The starting design was an antibody Fv set against a predicted membrane protein from Suttonella ornithocola, possibly a single domain of it. Every structure and binding effect described here was computed, not measured.

Target: MKKMIGFNIALFALGGCAMQHGGTASANQVSEWGLYTYGHEVRVFQPCGSETEWWAEADKEGVSEALEKASMAKAEQVGKPYQAVLAKIRHTLPEKATDGFAESYDAAVTITAVELIEPNGVCRES

Starting design: VH: QVQLQESGAELVRPGASVKLSCKASGYTNKFDHFNWVKQRPGQGLEWIGNIRPAREKANYNQKFKDKATLTVDKSSNTAYIQLSSPTSEDSAVYYCTRIDGFDEYWGQGTTLTVSA VL: DIQLTQSPALMSASPGEKVTMTCSASSSVSKMYWYQQKPRSSPKPWIYLASKLQSGVPARFSGSGSGTSYSLTISSMEAEDAATYYCQQSSNFSYTFGGGTKLELK

Here is the predicted structure of the unmutated complex.
């Protein structure tokens, strides 16, 4: 969430909460469940119920560390690479990548928060 | 376990087309990539690029963008590298690799010799 | 593109000596790998994520470092350790190898 706070403060009445819900996602971000996979050429989020594959990286240090470690730990535990973990993440809208390994995927998103990780969870059917 | 079988050594004249192959067997995953690495005699290692079979999309080291073309045949799980207009600078061992998690698999290497 | 500089390019060690070689990056990296290569053989993965040993690698090997400075150490040289060692970094755009350190048995 990035609030577009058109505020020079003198213009806003108290009650900015009525225009923006406190603590919720920003206007150009989505929180949703999906499967996250981490590996060498792979940083992929696949929203639940979708066949799309998004290259997903955090824009700030540390934001995705637990998520990356969970995927790698599951791969070690299972003995096979590229093991997905269920997670709820907040991310920017998808945009097509124009360079790098991300070009091998449907789009790229920026992870802005990792809300929940359930390494052995599954996407629910609709 | 993944096994990589590369094509045999080749001797070509300058300018002749050359295409090397790498067949993977064993475990496969939709996120798998083939990588190609060049090593000239007595020299170090250079990453050429990779290709993801599931999307048939290649990524290249900028140095090799106009030299190498990476393709894949998904049905046989075989990757190819084609070298345009070979010169003596292209004489090298070419390795294919697969990197997954922390496991890395290297083919035995294909020696290409470009000479008159 | 991140450049990796390995030092020294060539070194010798007697059996039992401690060996240390370095890999310097032109900018900070988070994923560093090491490979061992003997003549007429493909490179073998040796150390991953800067400090973790691949399966089958003797415990006398260790790796360390962060940011732009990394090292590979052999606590006590053995004859079989004579080889060329390459460092490699992984980015979201490419892989880069260092130029190698050739380690010879003295």
């Amino acid at each position: 969430m990035k609030k577009m706070i058109g505020f020079n403060i003198a213009l806003f009445a108290l009650g900015g909460c009525a225009m923006q819900h406190g603590g919720t996602a920003s206007a150009n971000q989505v929180s949703e469940w999906g499967l996250y996979t981490y590996g060498h050429e792979v940083r992929v989020f696949q929203p639940c119920g979708s066949e799309t594959e998004w290259w997903a990286e955090a824009d700030k240090e540390g934001v995705s560390e637990a998520l990356e470690k969970a995927s790698m730990a599951k791969a070690e535990q299972v003995g096979k690479p590229y093991q997905a973990v269920l997670a709820k993440i907040r991310h920017t809208l998808p945009e097509k990548a124009t360079d790098g390994f991300a070009e091998s995927y449907d789009a790229a998103v920026t992870i802005t928060a990792v809300e929940l990780i359930e390494p052995n969870g599954v996407c629910r059917e609709s | 376990q993944v096994q990589l079988q590369e094509s045999g050594a080749e001797l070509v004249r300058p300018g002749a087309s050359v295409k090397l192959s790498c067949k993977a067997s064993g475990y496969t995953n939709k996120f798998d990539h083939f990588n190609w690495v060049k090593q000239r005699p007595g020299q170090g290692l250079e990453w050429i690029g990779n290709i993801r079979p599931a999307r048939e999309k290649a990524n290249y080291n900028q140095k090799f963008k106009d030299k190498a073309t990476l393709t894949v045949d998904k049905s046989s799980n075989t990757a190819y590298i084609q070298l345009s207009s070979p010169t003596s600078e292209d004489s090298a061992v070419y390795y294919c690799t697969r990197i997954d998690g922390f496991d890395e698999y290297w083919g035995q290497g294909t020696t290409l010799t470009v000479s008159a | 593109d991140i450049q990796l500089t390995q030092s020294p390019a060539l070194m010798s060690a007697s059996p039992g000596e401690k060996v240390t070689m370095t890999c310097s990056a032109s900018s900070s990296v988070s994923k560093m790998y090491w490979y061992q290569q003997k003549p007429r053989s493909s490179p073998k993965p040796w150390i991953y994520l800067a400090s973790k040993l691949q399966s089958g690698v003797p415990a006398r090997f260790s790796g360390s470092g962060s940011g732009t400075s990394y090292s590979l150490t052999i606590s006590s040289m053995e004859a079989e350790d004579a080889a060329t060692y390459y460092c490699q970094q992984s980015s979201n755009f490419s892989y880069t190898f260092g130029g190698g350190t050739k380690l010879e048995l003295k």

Numbering runs sequentially along each chain rather than by an antibody scheme. Binder residues are marked VH or VL, and unmarked residues belong to the target.

VH Phe31 lay on a patch formed by Thr37, Val42, Val44, Tyr82 and Tyr105. Nearby, VH Lys30, Arg52 and Arg55 formed salt bridges with Glu53, while VH Asn35 and Asn50 hydrogen-bonded to Glu41. CDR-H3 reached His40, Met72 and Tyr82, and CDR-L3 lay along the stretch from Asp99 to Phe101.

The first trial combined VH N29D and VL Y95P. VH Asn29 had rested on Tyr82, while VL Tyr95 had hydrogen-bonded to Glu41 and packed against it and Phe101. Predicted binding was improved, and the pair became part of the running best. The aspartate stayed on Tyr82, the proline kept only Phe101, and VH Gly101 gained a backbone hydrogen bond with His40. Removing the bulky tyrosine may have let CDR-H3 settle closer, though neither replacement was tested alone.

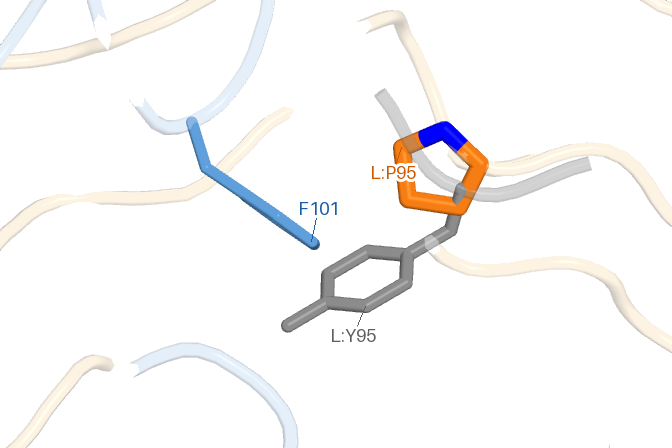
VL Y95P beside Phe101, with the old binder laid onto the new pose; in close-ups the old side chain is gray, the new one orange and the target's residues blue. Here and below, any dashes link polar atoms that lie close in one sampled model; only those that persist from model to model count as bonds in the text.

Trial 2 paired VH F31V with VH F102Q. VH Phe31 had covered Thr37, Val42, Val44 and Tyr82, and VH Phe102 had lain against Tyr38, Gly39, His40 and Met72. The modelled interaction got far weaker. No reliable pose emerged, so the new contacts were unknown, but losing both rings probably removed too much buried surface.

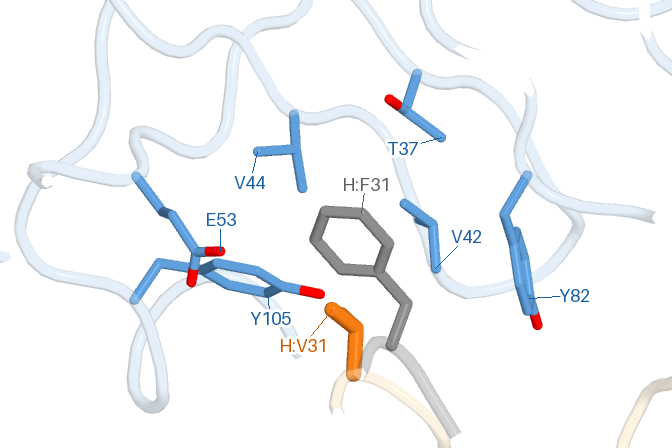
VH F31V, laid onto the earlier pose, near Thr37, Val42, Val44 and Tyr82.

Trial 3 made VH F31K alone, replacing the same ring on the valine patch. This was predicted to be deleterious. The lysine formed a salt bridge with Glu53 and still touched Thr37, Val42 and Tyr82, but missed Val44. An extra charge pair apparently could not repay the loss of a broad nonpolar face.

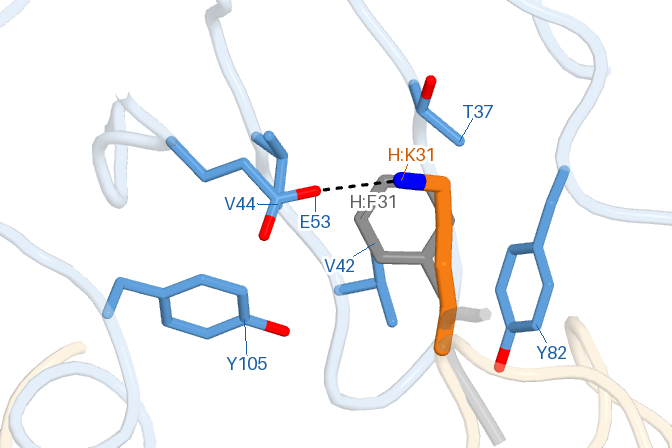
VH F31K among Thr37, Val42, Val44, Glu53 and Tyr82.

In trial 4, VL Y33R came with VL Y48L. VL Tyr33 had packed against His40, whereas the framework residue VL Tyr48 had only grazed Met72. The variant was predicted to bind more weakly. The arginine hydrogen-bonded to His40, and the leucine made no lasting contact. VH Gly101 lost its bond to His40, and VH Phe102 moved from Tyr38 and Gly39 toward Ala75, Lys80 and Pro81, suggesting a displaced CDR-H3.

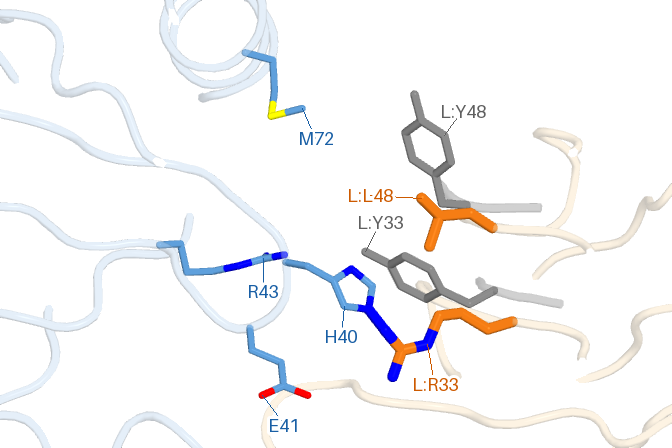
VL Y33R and Y48L with His40, Glu41, Arg43 and Met72.

Trial 5 joined VH F31N, at the ring on the valine patch, to VL K31Y, whose lysine had touched Tyr38 and formed a salt bridge with Glu68. Predicted binding was reduced. The tyrosine kept Tyr38, reached Arg43 and hydrogen-bonded to Glu68, while the asparagine retained only Val42 and Tyr82. Either the thinner packing or the lost salt bridge could have been responsible.

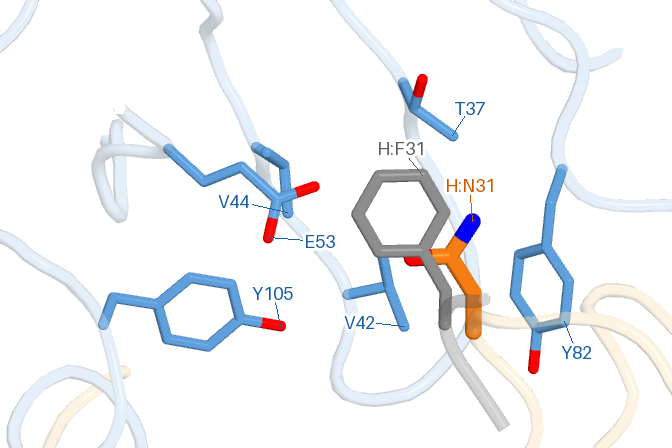
VH F31N near Thr37, Val42, Val44 and Tyr82.

Trial 6 introduced VH N59T and VL Y48V. VH Asn59 had hydrogen-bonded to the side chain and backbone of Ser104, and VL Tyr48 had brushed Met72. The modelled interaction got weaker. The threonine bonded to the backbone of Gly100 instead and packed on Glu103 and Ser104, while the valine had no stable contact. CDR-H3 again lost its hold on Tyr38, Gly39 and the His40 backbone, a plausible source of the decline.

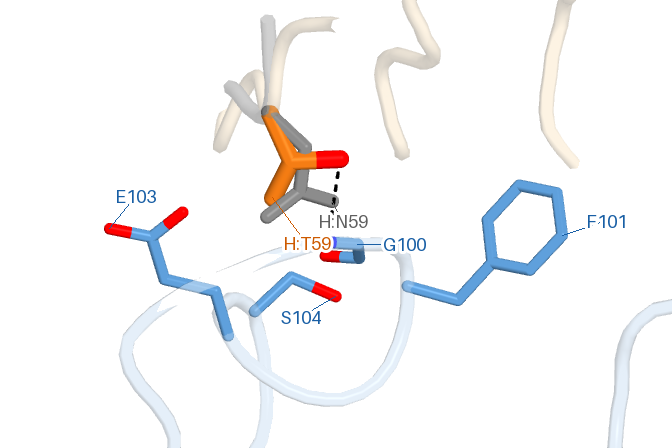
VH N59T beside Gly100, Phe101, Glu103 and Ser104.

Trial 7 altered neighbors, VH F31I and VH D32L. The phenylalanine had covered the valine patch, and the aspartate had hardly reached Tyr82. The pair was predicted to be strongly deleterious, and no dependable pose was found. A branched aliphatic side chain may be a poor substitute for a flat ring here, although the leucine could also have disturbed the loop.

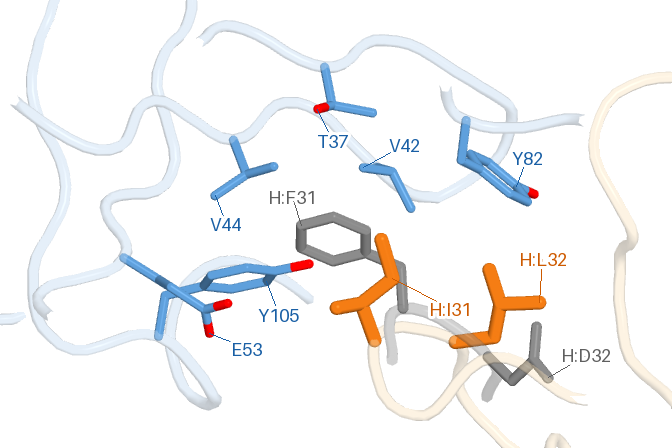
VH F31I and D32L near Thr37, Val42, Val44 and Tyr82.

Trial 8 tested VL Y48H by itself, at the tyrosine that skimmed Met72. Predicted binding was reduced. The histidine held no steady contact with the target, and once more VH Gly101 lost its bond to His40 and VH Phe102 left Tyr38 and Gly39. The tyrosine therefore seemed to act indirectly, by supporting CDR-H3.

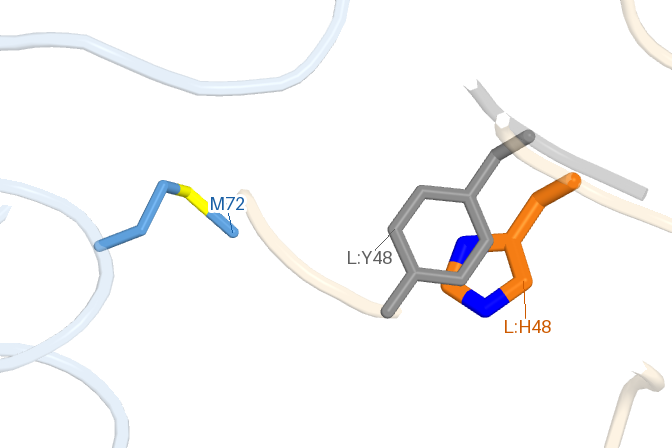
VL Y48H near Met72.

Trial 9 exchanged that lightly touching tyrosine for a flexible side chain, VL Y48M. This variant was predicted to bind more weakly. The methionine did not engage the target, and the same CDR-H3 contacts vanished as VH Phe102 shifted toward Ala75 and Gly79. Leucine, valine, histidine and methionine had all accompanied this loss, suggesting that the loop needed the full tyrosine ring.

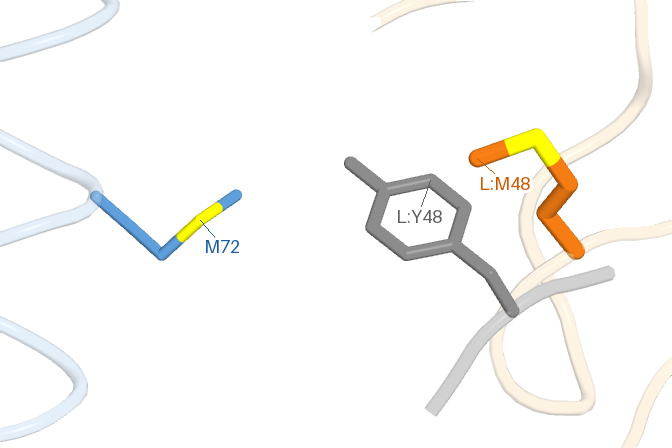
VL Y48M and the target's Met72.

Trial 10 combined VH F31Y with VH D100S. VH Phe31 had packed on Thr37, Val42, Val44 and Tyr82, while VH Asp100 had just brushed Pro81 and Tyr82. The modelled interaction got stronger, and both replacements entered the running best. The tyrosine preserved that packing, added a hydrogen bond to Glu53 and bonded to Tyr82 through its backbone. The serine remained marginal. A ring with a polar tip plausibly suited a nonpolar patch with an acidic edge, but removing the aspartate's charge may also have helped.

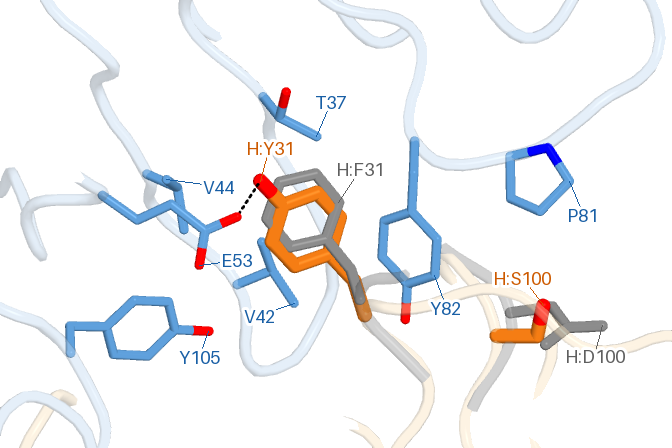
VH F31Y and D100S with Thr37, Val42, Val44, Glu53, Pro81 and Tyr82.

Trial 11 made VH H33I, where the histidine had only faint contact with Glu41, Val42 and Tyr105. The replacement was predicted to be beneficial and was carried forward. The isoleucine packed against Glu41, and His40 gained hydrogen bonds from VH Glu104 and VL Gln88. A compact nonpolar side chain probably fitted the aliphatic part of the glutamate better and helped seat the adjoining loop.

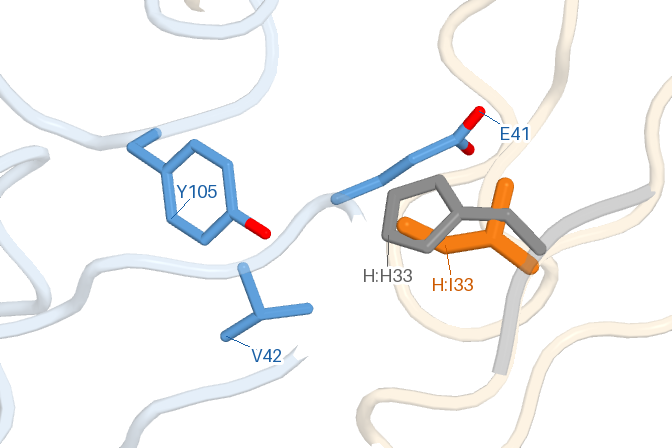
VH H33I beside Glu41, Val42 and Tyr105.

Trial 12, VH R55I, replaced an arginine that formed salt bridges with Glu53 and Asp106. Predicted binding was essentially unchanged, and the running best stood. The isoleucine merely grazed Ser104, and VH Lys57 lost its salt bridge with Glu103. These charge pairs seemed to contribute little overall, perhaps because water competed for them.

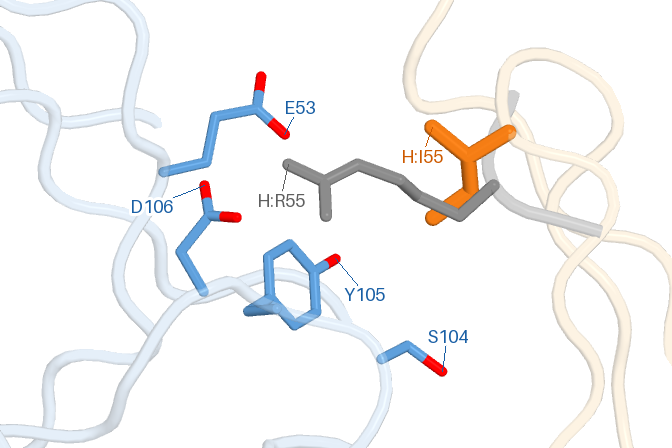
VH R55I with Glu53, Ser104, Tyr105 and Asp106.

Trial 13 made VL S91N, at a serine in slight contact with Phe101. The change was predicted to be roughly neutral and was not kept. The asparagine found no steady partner. VL Asn92 lost its hydrogen bond to Trp55 while VH Arg52 gained one to the Ser104 backbone, so small shifts may have offset each other.

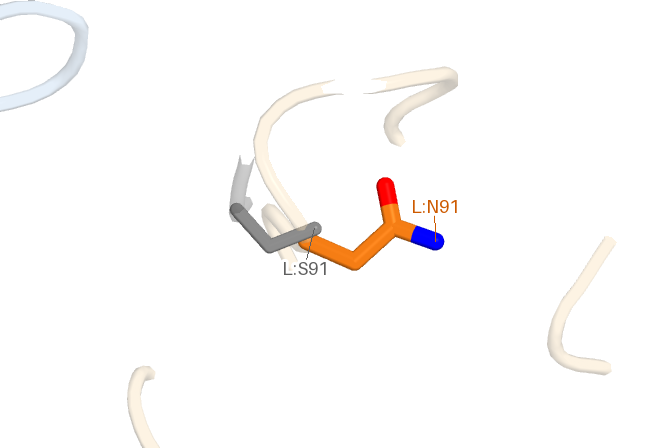
VL S91N, with no target residue close enough to be drawn.

Trial 14 brought together VH Y31H and VH I33F. The tyrosine had covered the valine patch and bonded to Glu53 and Tyr82, and the isoleucine had rested on Glu41. The design was predicted to bind more weakly. The histidine kept the patch but neither hydrogen bond, the phenylalanine still touched Glu41, and His40 lost its bonds to VH Glu104 and VL Gln88. The histidine may have been too short, the phenylalanine too bulky, or both.

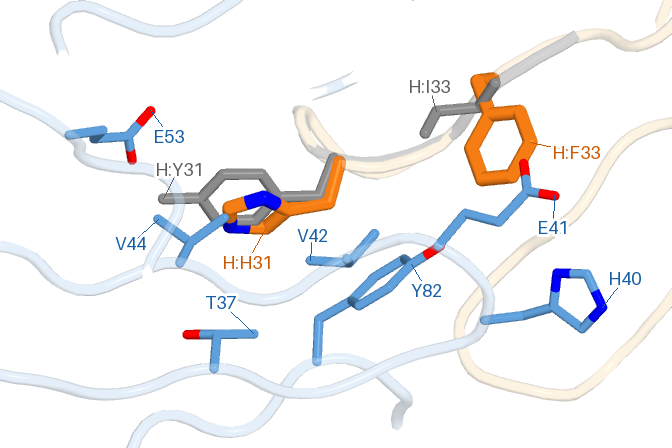
VH Y31H and I33F with His40, Glu41, Val42, Val44, Glu53 and Tyr82.

Trial 15 paired VH K57S with VH N59L. The lysine had packed on Glu103 and Ser104, forming a salt bridge with the former, while the asparagine had touched Phe101 and hydrogen-bonded to Ser104. Predicted binding was reduced. The serine scarcely reached Ser104, and the leucine packed on Phe101, Glu103 and Ser104 without a hydrogen bond. VL Phe93 also left Asp99 and Gly100. Since the Glu103 salt bridge had been lost harmlessly in trial 12, the leucine was the likelier cause, though it was not isolated.

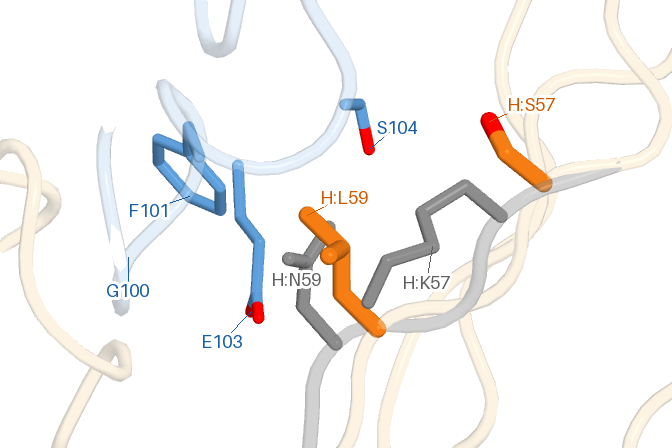
VH N59L and K57S beside Gly100, Phe101, Glu103 and Ser104.

The overall best was the design from trial 11, carrying VH N29D, F31Y, H33I and D100S with VL Y95P. It had a confidently modelled interface and was predicted to bind far more tightly than the start.

Final design: VH: QVQLQESGAELVRPGASVKLSCKASGYTDKYDIFNWVKQRPGQGLEWIGNIRPAREKANYNQKFKDKATLTVDKSSNTAYIQLSSPTSEDSAVYYCTRISGFDEYWGQGTTLTVSA VL: DIQLTQSPALMSASPGEKVTMTCSASSSVSKMYWYQQKPRSSPKPWIYLASKLQSGVPARFSGSGSGTSYSLTISSMEAEDAATYYCQQSSNFSPTFGGGTKLELK

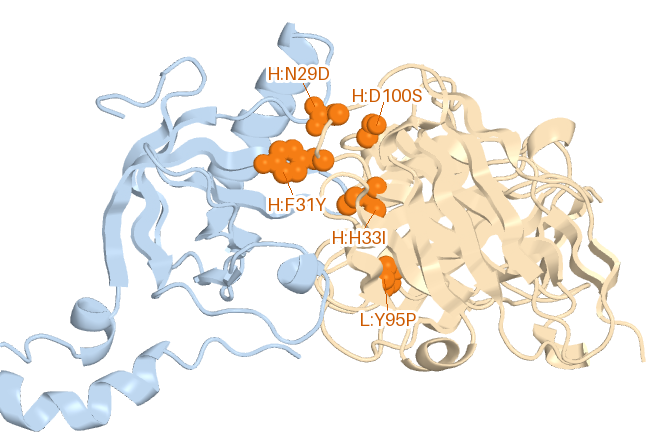
The final complex, with the target pale blue, the binder pale orange and the side chains that differ from the start as orange spheres.

For this target, the predictions favored a large aromatic ring at VH 31 over Thr37, Val42, Val44 and Tyr82, with tyrosine also reaching Glu53. They favored isoleucine at VH 33 against Glu41, and a CDR-H3 seated with VH Gly101 bonded to His40 and VH Phe102 on Tyr38, Gly39 and Met72, apparently supported by VL Tyr48. On less direct evidence, they favored proline at VL 95 against Phe101 and asparagine at VH 59 bonded to Ser104. The salt bridges of VH Arg55 appeared dispensable. What the predictions argued against was a small, aliphatic or charged residue at VH 31, and replacing VL Tyr48, however little it touched the target itself.